Designing a minibinder against ABHD14A

The target is the mammalian protein ABHD14A, possibly a single domain of it: MAELGMSRFGNSAPSQEASTEAGRAKLLKQVLRDLEVQNAVLVSPSLSGSYALPFLMRSHHQLRGFVPIAPTSTRNYTKEQFWAVKTPTLIMFGELDHTLARESLQQLHHLPNHSVVKLYKAGHACYLHSPEAFHHALLEFLDHLP

The starting binder is a minibinder of 85 residues: MFVVFQVDGSIIISLIPEMINVMVFPGSKDSKVDREDLDELLRLWLQLMEIAESDEDIDEEKVRELVDRMAKVSKRIQRKARERQ

The site is a largely hydrophobic surface around the target's Val41 to Val43 strand and its neighbouring helices. The binder pairs its own strand, residues 23 to 25, with that strand and lays its second helix against the target's Tyr127, Phe134, His135, Leu138 and Leu139. Nothing here is measured: all structures and outcomes are computed predictions.

Every mutation is in the binder. Each design is built from and compared with the current lead, initially the starting binder.

Problem. Glu50, in the second helix, grazes the target's Leu128. With alanine in its place, would the predicted complex be more or less stable?

Solution. About equally stable, so the lead stands. Alanine settles against Leu128 in a shifted pose, but so small a contact probably adds little.

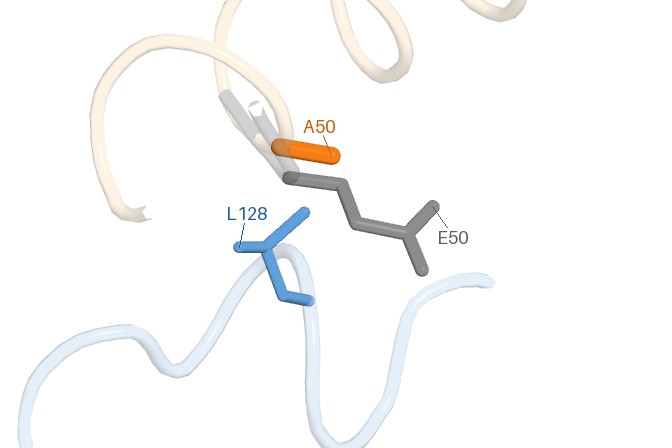
Alanine in place of Glu50 beside Leu128, with the old side chain gray, the new one orange and the target blue. Only one of the repeated predictions is pictured each time, with dashes for its possible hydrogen bonds; the text counts only contacts that most of the models share.

Problem. Take leucine in place of Asp8, glutamate in place of Asn21 and glutamate in place of Asp68. Only Asn21, in a loop, reaches the target, brushing Val43, Pro45 and Ser48. Keep, cut or indifferent?

Solution. Indifferent; predicted binding is flat and the lead stays. None of the new residues holds a contact, suggesting that Asn21 contributes little.

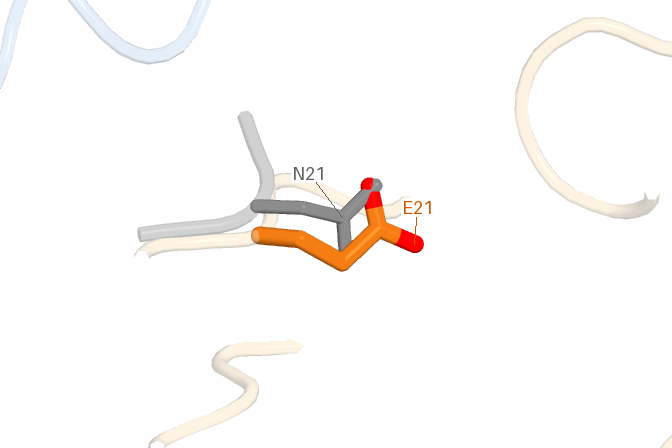
Glutamate in place of Asn21, with no target residue near enough to draw.

Problem. Arg82, in the third helix, has no lasting target contact. Does lysine in its place make predicted binding better or worse?

Solution. Neither, and the lead is unchanged. Lysine keeps the positive charge and likewise stays clear of the target.

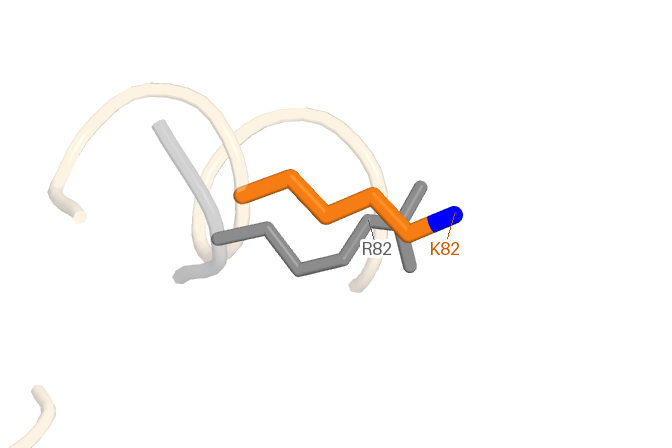
Lysine in place of Arg82, with the old binder overlaid on the new pose and no target residue in range.

Problem. Near the binder's N-terminus, Val4 skims the target's Leu35, while Val7 and Ser10 have no steady partner. Would alanine in place of Val4, proline in place of Val7 and threonine in place of Ser10 tighten or loosen the predicted grip?

Solution. Neither, likely, so none is adopted. All three new residues sit off the interface, where there seems little to lose.

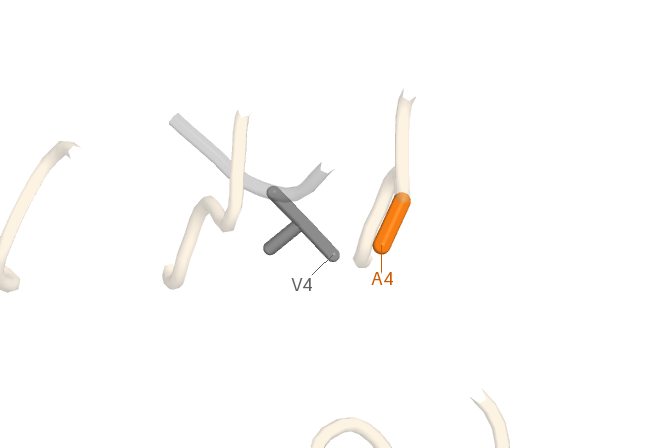
Alanine in place of Val4, with no target residue close enough to show.

Problem. Phe25 forms a backbone hydrogen bond with the target's Val41 and rests against Val41, Val43, Leu138 and Leu142. Leu38, in the second helix, lightly meets the target's Leu139 and Leu142. With tyrosine in place of Phe25 and valine in place of Leu38, is the modelled complex more or less stable?

Solution. About equally stable; the lead holds. Tyrosine retains only Val41 and Leu142 and loses the backbone bond, while valine rests on Leu139. New binder contacts with the target's Leu128 and Pro131 may offset the losses.

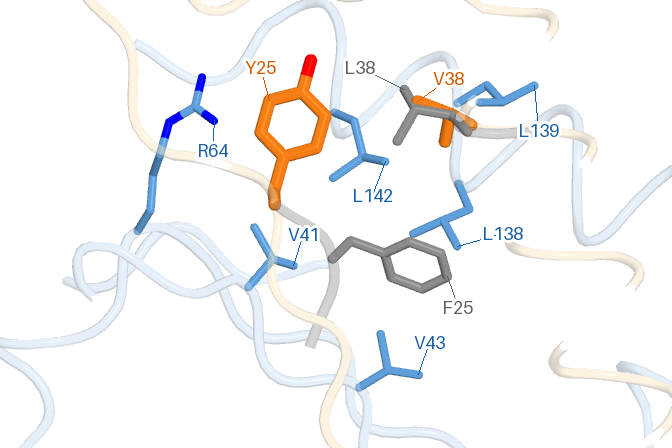
Tyrosine in place of Phe25 and valine in place of Leu38, among Val41, Val43, Leu138, Leu139 and Leu142.

Problem. Val3, in the N-terminal loop, just reaches the target's Val31. What is your call on alanine in its place: keep, cut or indifferent?

Solution. Indifferent; computed binding is level and the lead remains. Alanine grazes the target's Leu4 instead, trading one marginal contact for another.

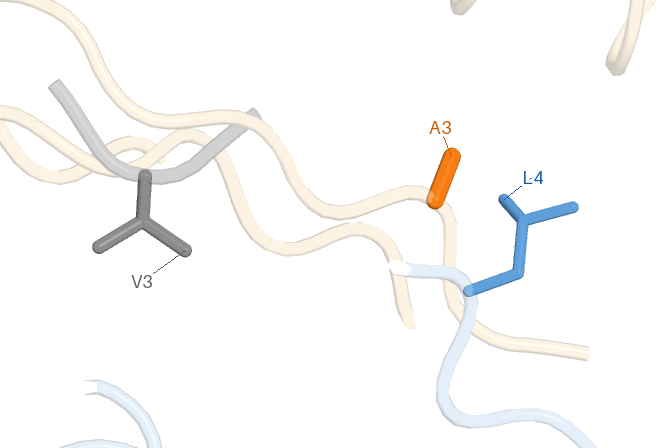
Alanine in place of Val3 near the target's Leu4, with the old binder overlaid on the new pose.

Problem. Val7 has no steady partner, Met23 lies against the target's Val43 and bonds to its backbone, and Glu60 leans on the target's Met6. Do leucine in place of Val7, leucine in place of Met23 and glutamine in place of Glu60 make predicted binding better or worse?

Solution. Neither, so the lead stays. Leu23 reproduces methionine's contacts, probably preserving the strand pairing. Leu7 and Gln60 only brush the target's Leu35 and Met6, respectively.

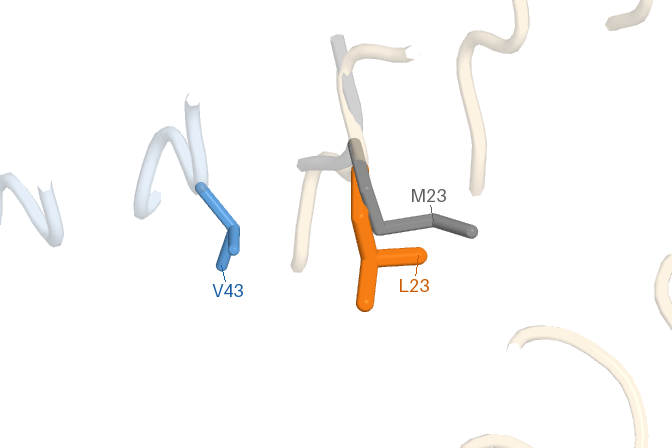
Leucine in place of Met23, beside the target's Val43.

Problem. Met23 and Phe25 pair with the target's Val43 and Val41, and the phenyl ring also reaches Leu138 and Leu142. Would leucine in place of Met23 with isoleucine in place of Phe25 tighten or loosen the modelled grip?

Solution. Tighten it, and this design becomes the current lead. Both backbone bonds survive, though the side chain of Ile25 meets only Leu142. The pose shifts, bringing binder Phe5 and Val24 against the target's Leu4 and Leu32, respectively. Isoleucine's preference for strands may help, but neither mutation is tested alone.

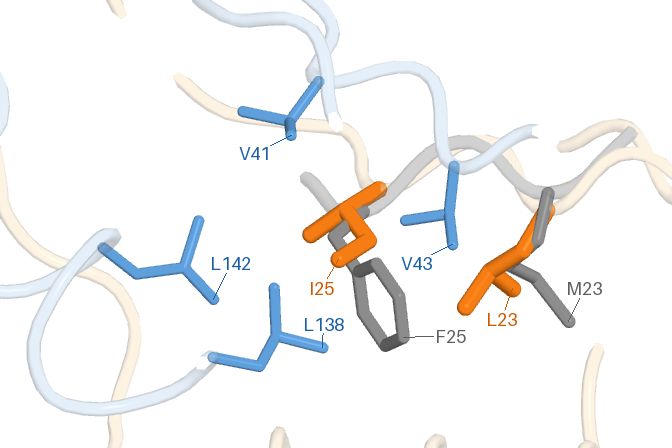
Leucine in place of Met23 and isoleucine in place of Phe25, with Val41, Val43, Leu138 and Leu142.

Problem. Leu23 pairs with the target's Val43. In the following loop, Lys29 skims the target's Asn39 and Pro146, and Ser31 its Arg64. With isoleucine in place of Leu23, glutamate in place of Lys29 and alanine in place of Ser31, is the predicted complex more or less stable?

Solution. Less stable, so all three are dropped. Ile23 keeps the pairing, Glu29 grazes Arg64 and Ala31 loses touch. Binder Trp45 also leaves the target's Pro45, but the contacts single out no culprit.

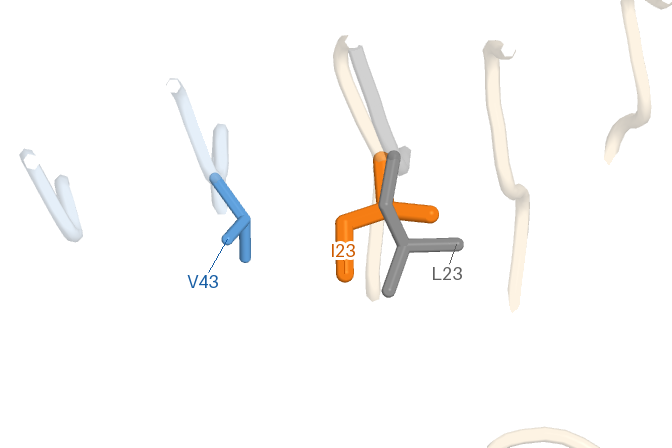
Isoleucine in place of Leu23, next to the target's Val43.

Problem. Val22, just before the binder's strand, rests on the target's Leu42. Isoleucine in its place: keep, cut or indifferent?

Solution. Keep; predicted binding improves greatly, making this the current lead. Ile22 holds Leu42 and also reaches the target's Leu28 and Ser48, while binder Val24 gains Leu42. The extra carbon probably fills hydrophobic space that valine leaves empty.

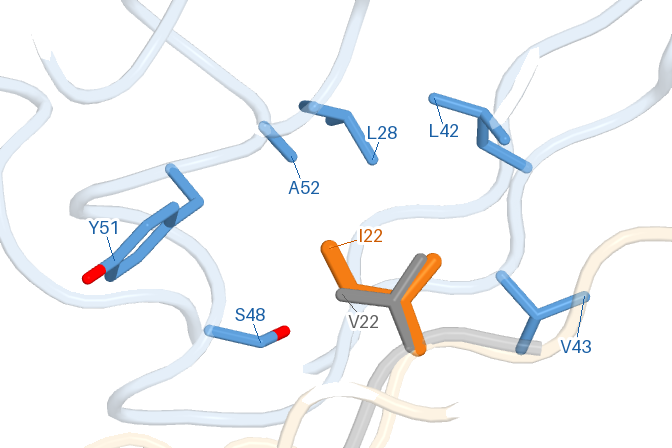
Isoleucine in place of Val22, surrounded by the target's Leu28, Leu42, Ser48 and Ala52.

Problem. The binder's own Arg64, in the third helix, now lies against the target's Leu4. Does isoleucine in its place make computed binding better or worse?

Solution. Neither; the lead is retained. Isoleucine makes no lasting contact, so this touch on the target's N-terminus appears dispensable.

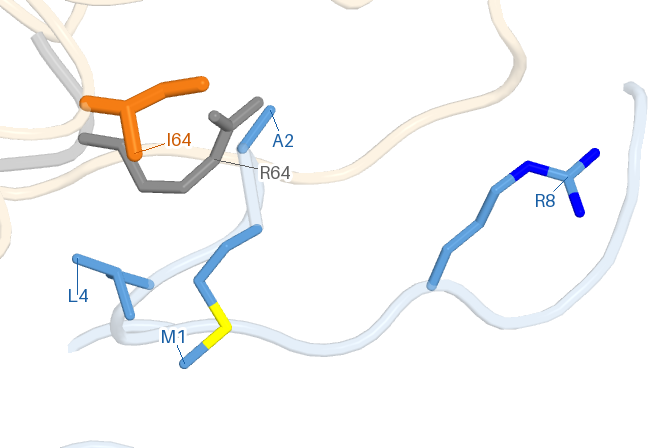
Isoleucine in place of binder Arg64, near the target's Met1, Ala2, Leu4 and Arg8.

Problem. Gln78, in the third helix, brushes the target's Leu35, Glu36 and Val37. Would tyrosine in its place tighten or loosen the predicted grip?

Solution. Loosen it, so tyrosine is discarded. It finds no steady partner, and binder Glu18, Pro26 and Leu42 lose contacts too. The ring may be too bulky to fit beside this turn of the target.

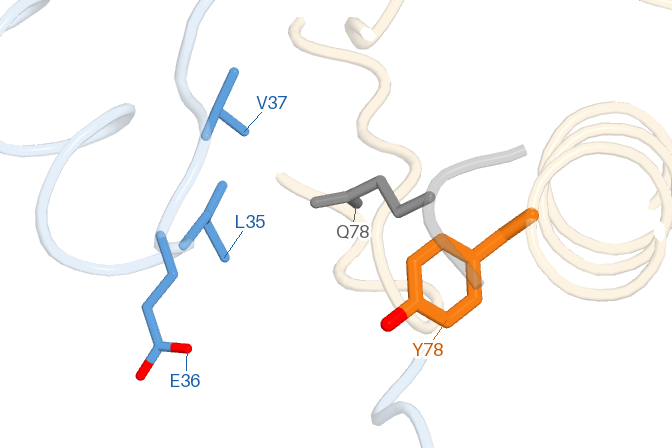
Tyrosine in place of Gln78, by the target's Leu35, Glu36 and Val37.

Problem. Met1 is off the interface, while Ile20, in a loop, sits against the target's Ser48 and Tyr51. With isoleucine in place of Met1 and leucine in place of Ile20, is the modelled complex more or less stable?

Solution. About equally stable, leaving the lead as it is. Neither new residue holds the target in the shifted pose, so Ile20's contacts seem expendable.

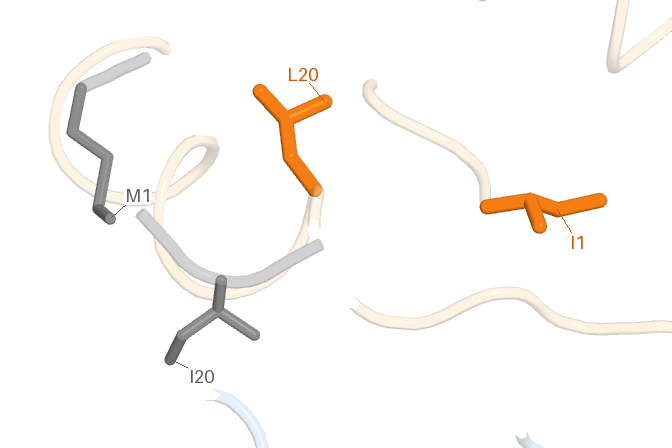
Leucine in place of Ile20 and isoleucine in place of Met1, with the old binder overlaid on the new pose and no target residue in range.

Problem. Phe5 grazes the target's Ala2 and Leu4, Gly27 its Gln38 and Asn39, and Gln78 its Leu35 to Val37. Consider leucine in place of Phe5, valine in place of Gly27 and asparagine in place of Gln78. Keep, cut or indifferent?

Solution. Keep; predicted binding improves, and all three enter the current lead. Leu5 is off the interface. Val27 bonds backbone to backbone with Asn39 and nestles against it and the target's Ala40 and Arg64. Asn78 hydrogen-bonds to the backbone of Leu35 and Glu36. Binder Ser31 now bonds to the target's Arg64 and Pro146 backbone and meets Leu145. Longer strand pairing and a well-placed short amide could both help, but credit cannot be divided.

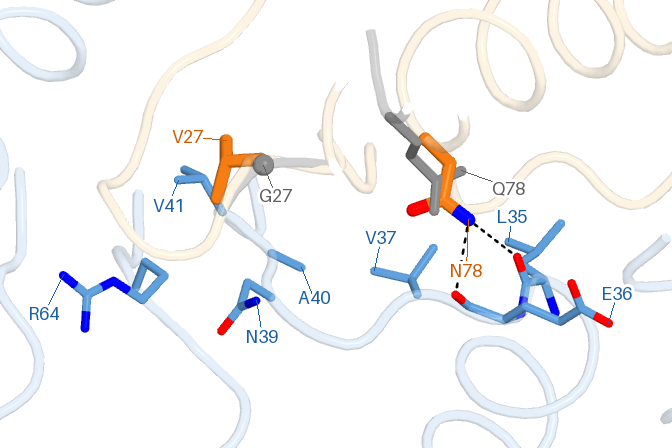
Valine in place of Gly27 and asparagine in place of Gln78, with the target's Leu35, Glu36, Val37, Asn39, Ala40 and Arg64.

Problem. Lys32, in the loop before the second helix, lightly touches the target's Asp143. Does proline in its place make predicted binding better or worse?

Solution. Worse, so lysine stays. Proline makes no steady contact, and neighbouring Ser31 loses its hold on the target. Proline's rigid backbone may reshape the loop, and a positive charge near Asp143 also disappears.

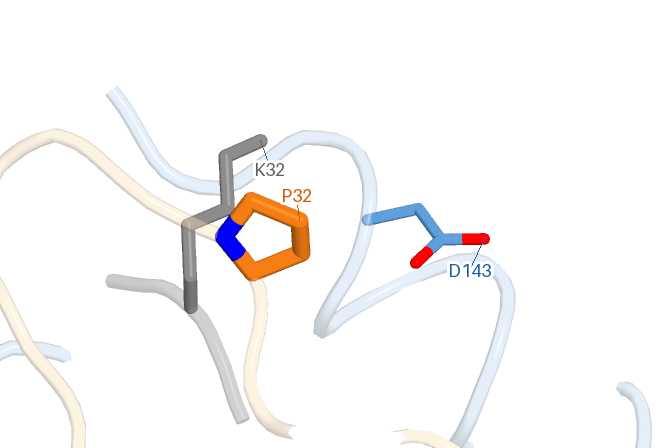
Proline in place of Lys32, near the target's Asp143.

Problem. Leu38 now lies against the target's Leu139 and Leu142. Would glutamine in its place tighten or loosen the computed grip?

Solution. Loosen it greatly; the lead keeps leucine. Glutamine retains only Leu142, and binder Ile22 and Ser31 shed contacts as the pose moves. A polar amide probably suits this greasy patch poorly, whereas nonpolar valine is tolerated in an earlier design.

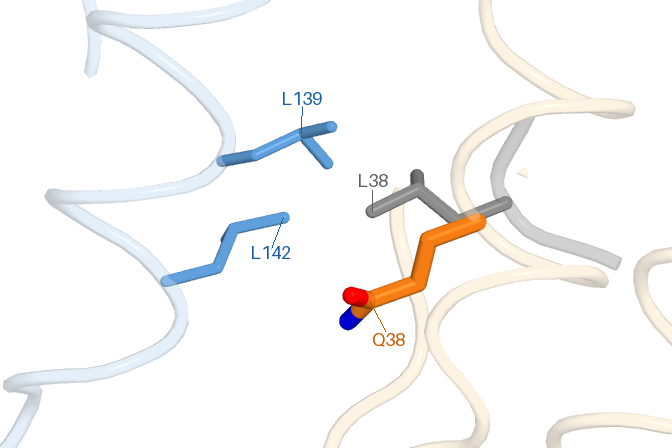
Glutamine in place of Leu38, facing the target's Leu139 and Leu142.

Problem. Ser31 engages the target's Arg64, Leu145 and Pro146, while Arg43, in the second helix, has no steady partner. With glycine in place of Ser31 and serine in place of Arg43, is the predicted complex more or less stable?

Solution. About equally stable, so the lead stands. Glycine loses the hydrogen bonds and Ser43 makes no contact. Binder Ile16 and Glu18 replace Ile20 against the target's Tyr51, perhaps compensating. Ser31's bonds appear not to be essential.

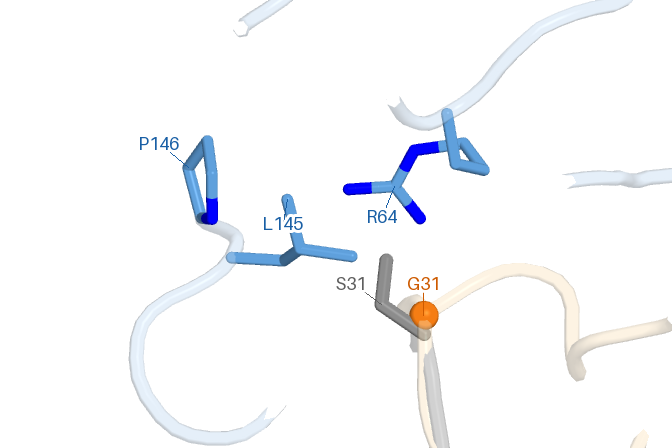
Glycine in place of Ser31, beside the target's Arg64, Leu145 and Pro146.

Problem. Asp8 is off the interface, Val27 pairs with the target's Asn39, and binder Leu42 presses on the target's His135 and Leu138. What about serine in place of Asp8, proline in place of Val27 and serine in place of Leu42: keep, cut or indifferent?

Solution. Cut; predicted binding worsens sharply. Ser8 remains uninvolved. Pro27 touches the target's Gln38 and Asn39 but, lacking an amide hydrogen, loses the backbone bond. Ser42 merely skims His135. Either the broken pairing or the lost hydrophobic bulk could be responsible.

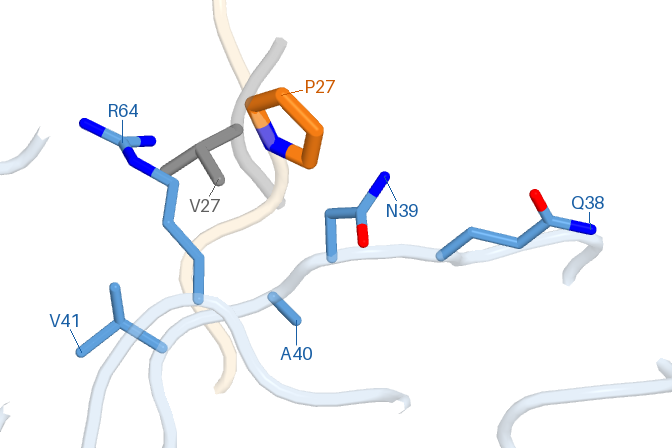
Proline in place of Val27, near the target's Gln38, Asn39, Ala40, Val41 and Arg64.

The best design overall carries Leu5, Ile22, Leu23, Ile25, Val27 and Asn78. It has a confidently modelled interface and is predicted to bind far better than the starting binder: MFVVLQVDGSIIISLIPEMINILVIPVSKDSKVDREDLDELLRLWLQLMEIAESDEDIDEEKVRELVDRMAKVSKRINRKARERQ

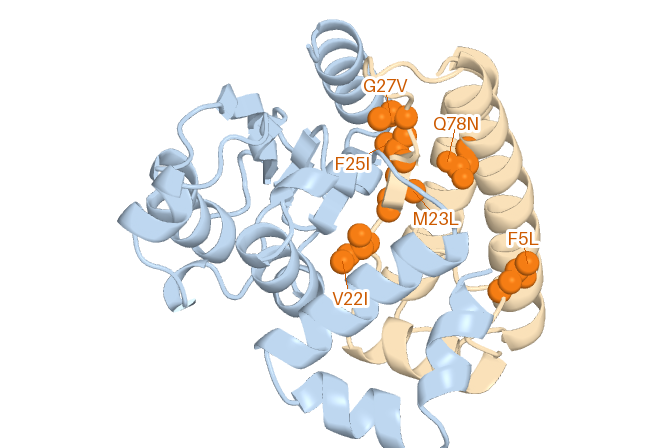
The final complex, with the target pale blue, the binder pale orange and side chains that differ from the start as orange spheres.

The predictions favor a binder whose residues 23, 25 and 27 pair with the backbone of the target's Val43, Val41 and Asn39 and carry aliphatic side chains. The clearest single gain is isoleucine at binder position 22, ending up against the target's Leu28, Ser48 and Ala52. A short amide at binder position 78 appears to suit the backbone of the target's Leu35 and Glu36.

On the second helix, the predictions favor nonpolar residues at 38 and probably 42, facing the target's His135, Leu138, Leu139 and Leu142. Binder Trp45, Leu46, Met49 and Glu53 gather around the target's Tyr127, and Asp39 bonds to its His135, though these positions go untested. The predictions argue against a polar residue at binder position 38, tyrosine at 78, proline at 32, and the design combining proline at 27 with serine at 42. Mutations confined to the binder's N-terminal stretch make little predicted difference.